# Mutations in a minibinder against a DUF3067 domain-containing protein

The starting design was a 63-residue minibinder that set a strand and a helix against its target, a DUF3067 domain-containing protein. Every structure and outcome here reflects a computed view of the interface, not a laboratory measurement.

Target sequence: MATGPLTAAEVCALLQQRWGASYDVHLIQRRRRIYLQIMWCYLEQLSFPLDESTYMARLMDLVETVNQLGKGEAVRTWLRTTTDRPRLGKALSLPLL

Starting design: FPEGYSLGVEEENGRWFVVIYFGDKVVIRLITDEKTEEEARRFMRENPDYYREVVEEIIRASQ

This is the structural model for those sequences.
Amino acid sequence: MATGPLTAAEVCALLQQRWGASYDVHLIQRRRRIYLQIMWCYLEQLSFPLDESTYMARLMDLVETVNQLGKGEAVRTWLRTTTDRPRLGKALSLPLL
Amino acid sequence: FPEGYSLGVEEENGRWFVVIYFGDKVVIRLITDEKTEEEARRFMRENPDYYREVVEEIIRASQ
């Protein structure tokens, strides 16, 4: 499963495989750049504001945007290879644009 | 601004986003740290040319 458009299922599987939770994922603007950001809160937390179906729907929208930017492979590679992990107070960020 | 695209703000679960649309379709949703609609709109307005550049890049990448 190393090629083709990035999928929401693939991202969720990678998050689970790497860090054991469905971490919240956003696109954020900083200093006129867009970053993919993995937050330290996650779906399985009691306090997480979205249910599973809504989480997946938002992830599908995000992944569609990533693919439209031509960045699917960059995100896939980064998720497989980054040596850091999300934890309280520390989000991970990948520049996309 | 490229034809058919527009810019706005949306709220979800207490979080505010700058959103780029094509017609009625959401193209990109960018989370902000702002807590009110007015603050999110100010954030959006601080970089007026930036969102046009983003749209142009999305169009370029789709060709």
């Amino acid at each position: 499963m190393a090629t083709g458009p990035l999928t929401a299922a693939e991202v969720c599987a990678l998050l689970q495989q790497r860090w054991g939770a469905s971490y919240d994922v956003h696109l954020i603007q900083r200093r006129r750049r867009i970053y993919l950001q993995i937050m330290w809160c996650y779906l399985e937390q009691l306090s997480f504001p979205l249910d599973e179906s809504t989480y997946m729907a938002r992830l599908m929208d995000l992944v569609e945007t990533v693919n439209q930017l031509g960045k699917g492979e960059a995100v896939r590679t980064w998720l497989r290879t980054t040596t850091d992990r999300p934890r309280l107070g520390k989000a991970l960020s990948l520049p996309l644009l | 601004f490229p034809e058919g695209y527009s810019l706005g703000v949306e709220e979800e679960n207490g979080r505010w986003f700058v959103v780029i649309y094509f017609g009625d379709k959401v193209v990109i949703r960018l989370i902000t740290d702002e807590k009110t609609e007015e603050e999110a709109r100010r954030f959006m307005r601080e970089n007026p040319d930036y969102y046009r550049e983003v749209v142009e890049e999305i169009i370029r990448a789709s060709q």

The binder's third strand ran alongside a target strand, with binder Ile31 pairing backbone to backbone with target Leu27. Its second helix lay across target Gln29, Arg32, Ile34, Leu69 and Leu97. Binder Glu12, Lys25, Arg29 and Glu53 added salt bridges. Each candidate was made from and compared with the reference, the best design so far.

## Asn13 to Leu and Tyr50 to Met

When Asn13 to Leu and Tyr50 to Met were introduced, predicted binding declined. Binder Asn13, in a loop, had touched target Pro49, while Tyr50, in the second helix, had lain against target Gln29, Arg32 and Arg33 and hydrogen-bonded to nearby backbone. The candidate could not be placed reliably, and neither mutation could be blamed alone.

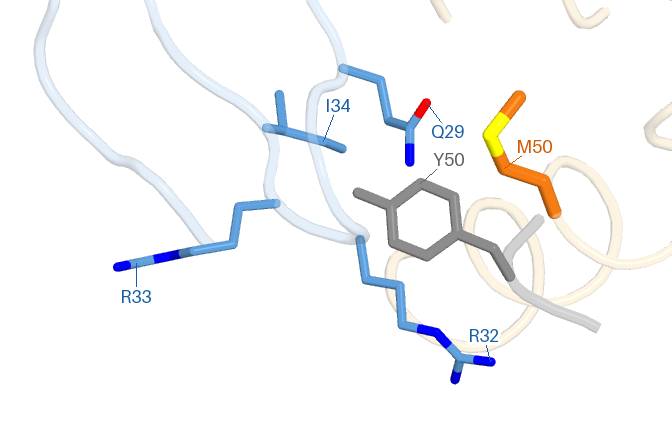
Tyr50 to Met, with the old side chain in gray, the new one in orange and target Gln29, Arg32, Arg33 and Ile34 in blue. Here and below, any dashes link polar atoms that lie close in one sampled model; some don't hold up in repeat predictions, and the text doesn't count them.

## Glu57 to Ala

The Glu57 to Ala candidate was dropped as a weaker predicted binder. In the second helix, Glu57 had rested on target Leu97. No dependable pose emerged, but alanine may have been too short to cover that leucine.

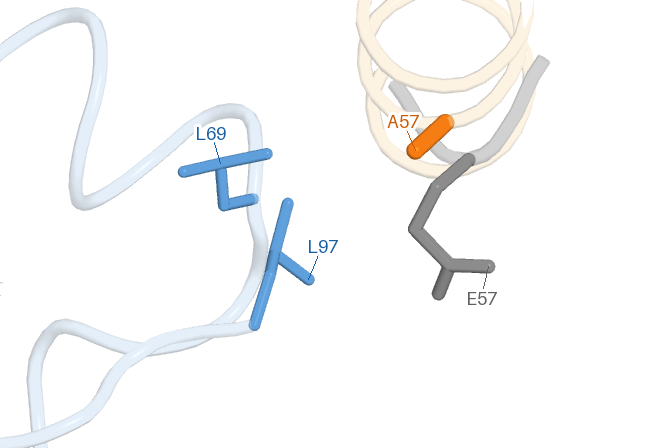
Glu57 to Ala beside target Leu69 and Leu97.

## Phe43 to Tyr

With Phe43 to Tyr, the modelled interface was far worse than the reference's. Phe43, in the first helix, had leaned on target Gln29. Tyrosine adds only a hydroxyl, which perhaps lacked room or a hydrogen-bond partner, though the pose was too uncertain to tell.

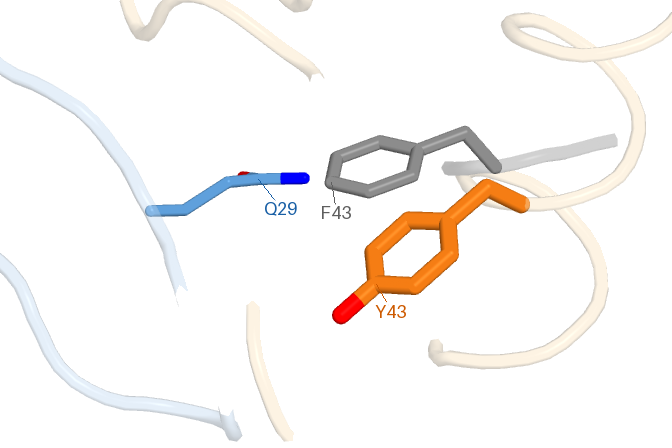
Phe43 to Tyr beside target Gln29.

## Tyr51 to Pro

Changing Tyr51 to Pro was predicted to impair recognition of the target. Tyr51 had both packed against and hydrogen-bonded to target Gln29, whereas proline kept no lasting contact. The binder shifted, and its third strand lost contacts with target Leu27, Asp61 and Thr65. Proline, which lacks a backbone amide hydrogen, may also have distorted the second helix.

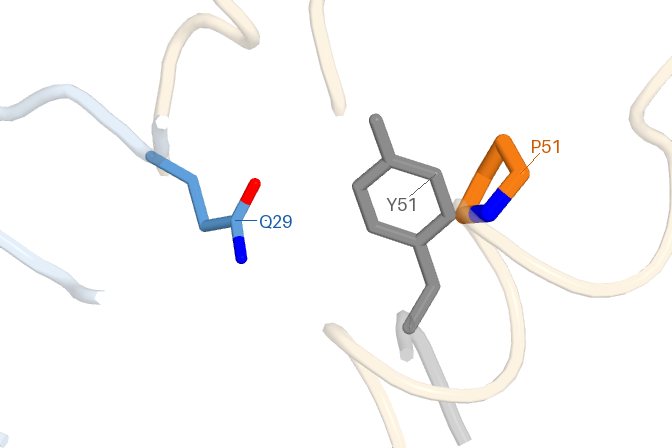
Tyr51 to Pro beside target Gln29.

## Glu12 to Tyr

Glu12 was changed to Tyr, and the computed outcome was a decline. This first-strand position gave up its salt bridge with target Arg58, instead hydrogen-bonding to target Asp24 and touching His26, Pro49 and Leu50. Binder Glu10 took over the bridge, but binder Phe43 and Tyr50 lost contacts, which may have outweighed the local gains.

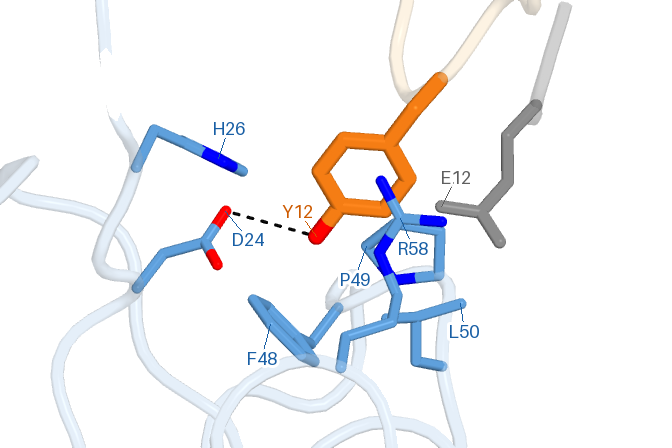
Glu12 to Tyr among target Asp24, His26, Pro49, Leu50 and Arg58.

## Ile28 to Asn

Given Ile28 to Asn, the binder was expected to bind far worse. Ile28, on the third strand, had sat against target Leu27 and Thr65. The candidate found no convincing placement, possibly because a polar amide was costly to bury beside a leucine.

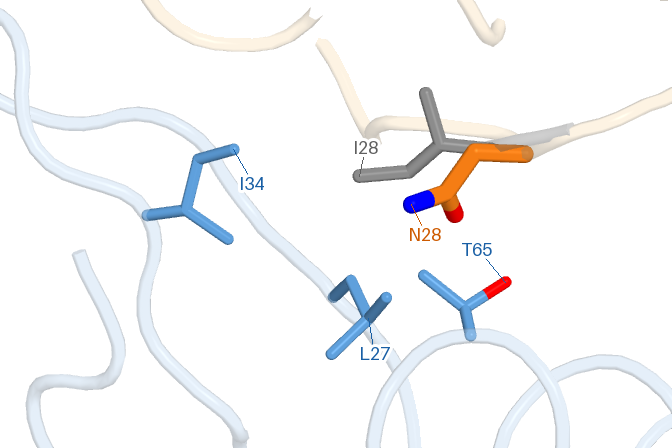
Ile28 to Asn, overlaid on the reference pose, with target Leu27, Ile34 and Thr65.

## Val54 to Tyr

When Val54 to Tyr was introduced, predicted binding fell sharply. From the second helix, Val54 had nestled against target Ile34 and Leu97. The new pose was unreliable, but a ring plausibly needed more space than the valine had occupied.

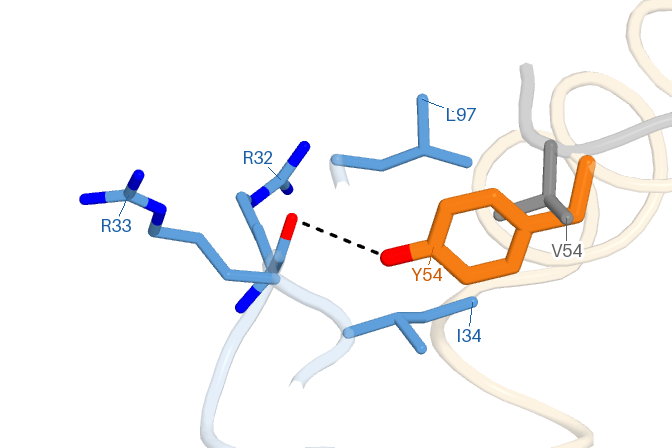
Val54 to Tyr near target Arg32, Arg33, Ile34 and Leu97.

## Glu12 to Arg and Phe43 to Gln

The candidate with Glu12 to Arg and Phe43 to Gln was dropped, its predicted binding far worse. Its position on the target was unresolved. Arginine could have repelled target Arg58, the glutamate's former partner, while glutamine removed the ring that had met target Gln29. The two effects could not be separated.

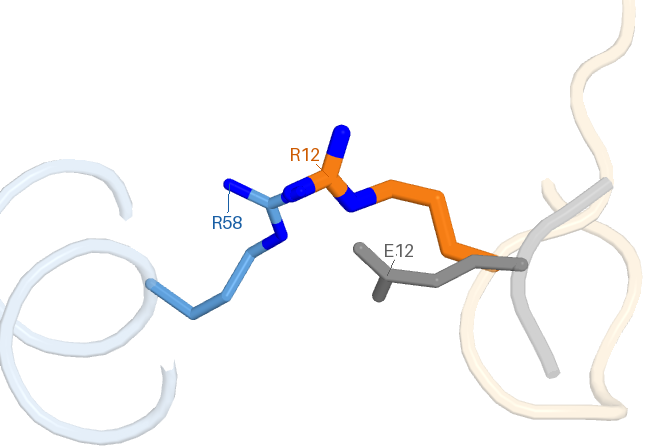
Glu12 to Arg, overlaid on the reference pose, with target Arg58.

## Val54 to Trp

For Val54 to Trp, the modelled interface ranked far below the reference's. No trustworthy pose was found. Like tyrosine, tryptophan was probably too bulky for the space beside target Ile34 and Leu97.

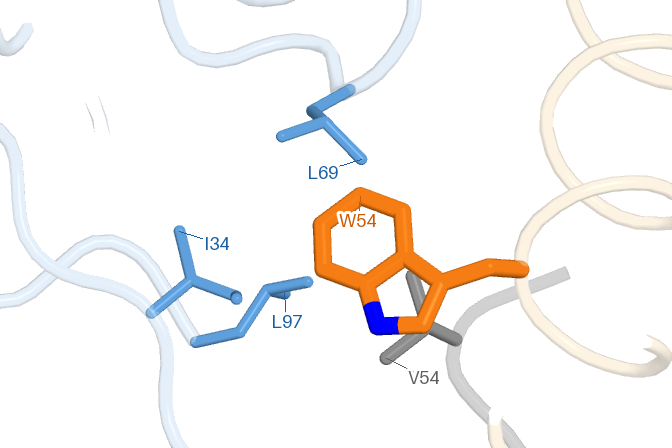
Val54 to Trp near target Ile34, Leu69 and Leu97.

## Val54 to Met

With Val54 changed to Met, recognition was predicted to deteriorate. Placement was again uncertain, though the penalty was smaller than for either ring. A flexible chain may have crowded target Ile34 and Leu97 less, while still fitting worse than compact valine.

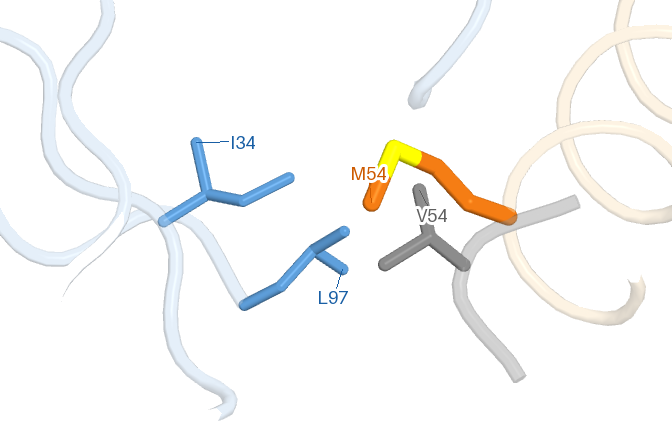
Val54 to Met near target Ile34 and Leu97.

## Phe43 to His

Phe43 was changed to His, and the result was a large decline in computed binding. No reliable pose showed what became of the contact with target Gln29. Every replacement tried here was more polar than phenylalanine, suggesting a need for a nonpolar ring, perhaps partly to support the binder's own fold.

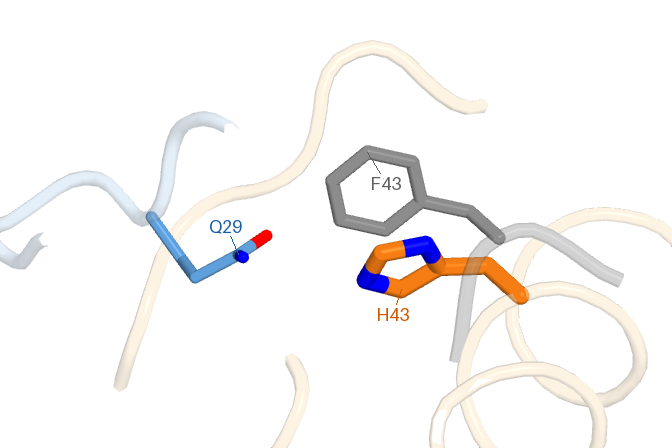
Phe43 to His beside target Gln29.

## Ile28 to Ala and Ala61 to Asn

Given Ile28 to Ala and Ala61 to Asn, the binder was expected to bind better, and it replaced the starting design as the reference. Ala28 only grazed target Thr65, while Asn61, near the end of the second helix, reached target Gly70 as well as Leu69. Binder Ile31 gained a backbone hydrogen bond with target Gln29, although contacts with target Arg33, Pro49 and Asp61 lapsed. Longer strand pairing may have helped, but neither mutation was tested alone.

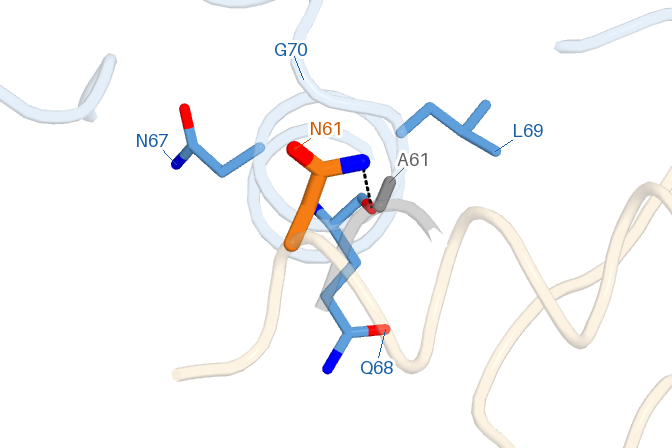
Ala61 to Asn near target Asn67, Gln68, Leu69 and Gly70.

## Ile31 to Leu

When Ile31 to Leu was introduced, predicted binding improved, and the mutation was carried forward. Leucine kept the same packing against target His26 and Ile28 and the same backbone pairing, so its own contacts did not explain the gain. Elsewhere, binder Arg15 gained a salt bridge with target Asp24 and packing against His26, while a few other contacts disappeared.

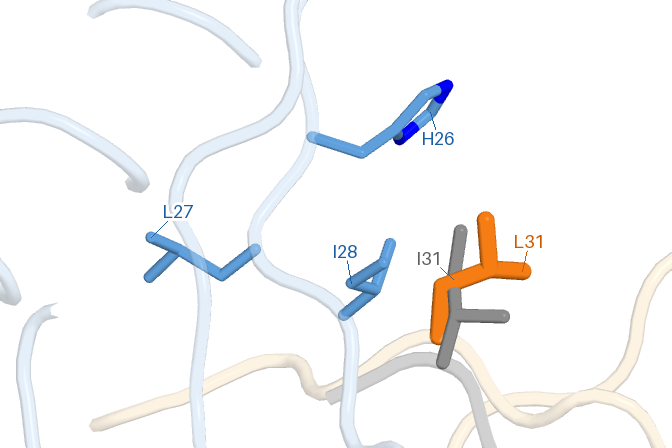
Ile31 to Leu beside target His26, Leu27 and Ile28.

## Tyr50 to Phe

The Tyr50 to Phe candidate was kept as the new reference, with better predicted binding. Removing the hydroxyl cost a hydrogen bond to the backbone of target Arg33, and binder Asp49 lost its salt bridge with target Arg32. However, the ring now lay against target Arg33 and Ile34 as well as Gln29 and Arg32. Broader packing apparently mattered more than those polar contacts.

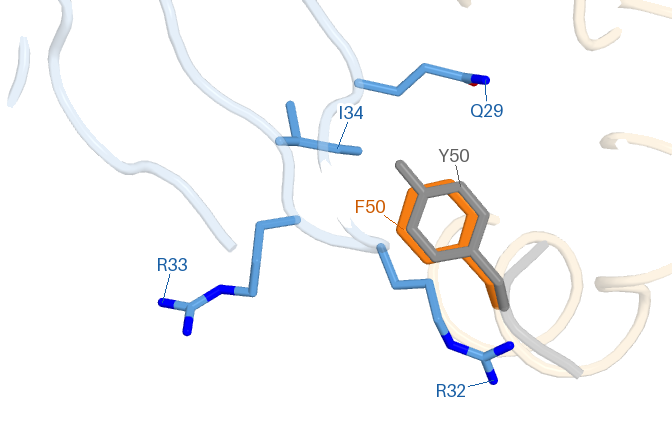
Tyr50 to Phe among target Gln29, Arg32, Arg33 and Ile34.

## Asp33 to Ala

With Asp33 to Ala, the modelled interface was about equal to that of the reference, which stayed in place. Binder Asp33, in a loop, had formed a salt bridge with target Arg30, and alanine made no persistent contact. The bridge seemed to contribute little, as is common for charge pairs exposed to water.

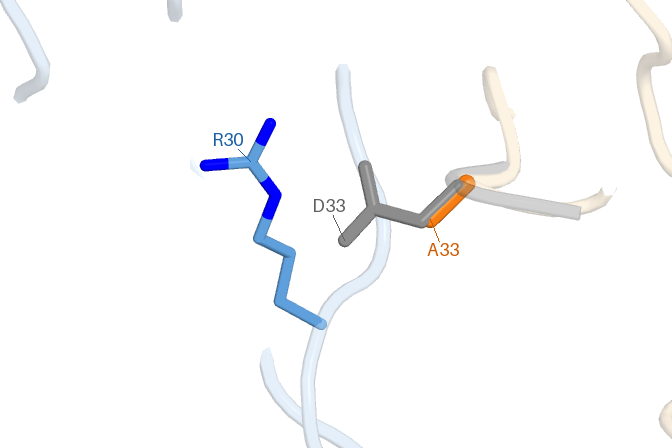
Asp33 to Ala beside target Arg30.

## Asn13 to Phe and Glu57 to Ile

Changing Asn13 to Phe and Glu57 to Ile was predicted to improve recognition, and both were kept. Phe13 extended the loop's contact from target Pro49 to Leu50. Ile57 touched target Leu69 and Leu97, as glutamate had in the reference, but without placing a charge beside them. Binder Tyr51 regained packing against target Gln29, and binder Glu53 its salt bridge with target Arg32, while some other packing was lost. Both mutations plausibly suited their nonpolar neighbours, though their separate shares were unknown.

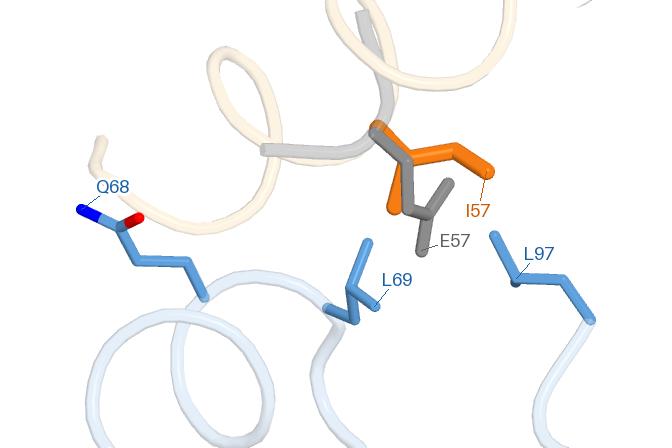
Glu57 to Ile near target Gln68, Leu69 and Leu97.

## The best design and what the target favored

That last candidate was the best overall, ranking far above the start with a confidently predicted interface. It carried Asn13 to Phe, Ile28 to Ala, Ile31 to Leu, Tyr50 to Phe, Glu57 to Ile and Ala61 to Asn.

Final design: FPEGYSLGVEEEFGRWFVVIYFGDKVVARLLTDEKTEEEARRFMRENPDFYREVVEIIIRNSQ

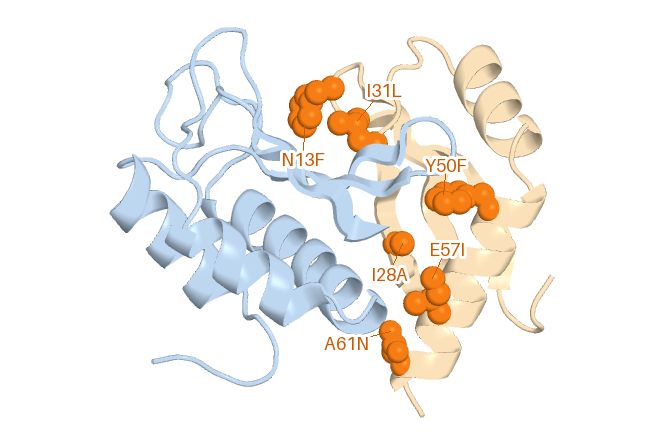
The final complex, with the target in pale blue, the binder in pale orange and side chains that differ from the start as orange spheres.

The predictions favored a paired strand flanked by nonpolar packing. Binder Leu31 joined the backbone of target Leu27 and Gln29 while covering His26 and Ile28. Binder Phe43, Phe50 and Tyr51 gathered around target Gln29, with phenylalanine preferred to tyrosine at the first two positions. With support only from paired mutations, the predictions also favored a ring at binder position 13 against target Pro49 and Leu50, an aliphatic chain at 57 against target Leu69 and Leu97, and alanine at 28 together with asparagine at 61, which finally hydrogen-bonded to the backbone of target Gln68 and Leu69.

Among the binder's charges, Glu12 facing target Arg58 appeared worth keeping, whereas Asp33 was dispensable. The predictions argued against more polar residues at binder position 43, asparagine at 28, proline at 51, alanine at 57 and side chains bulkier than valine at 54.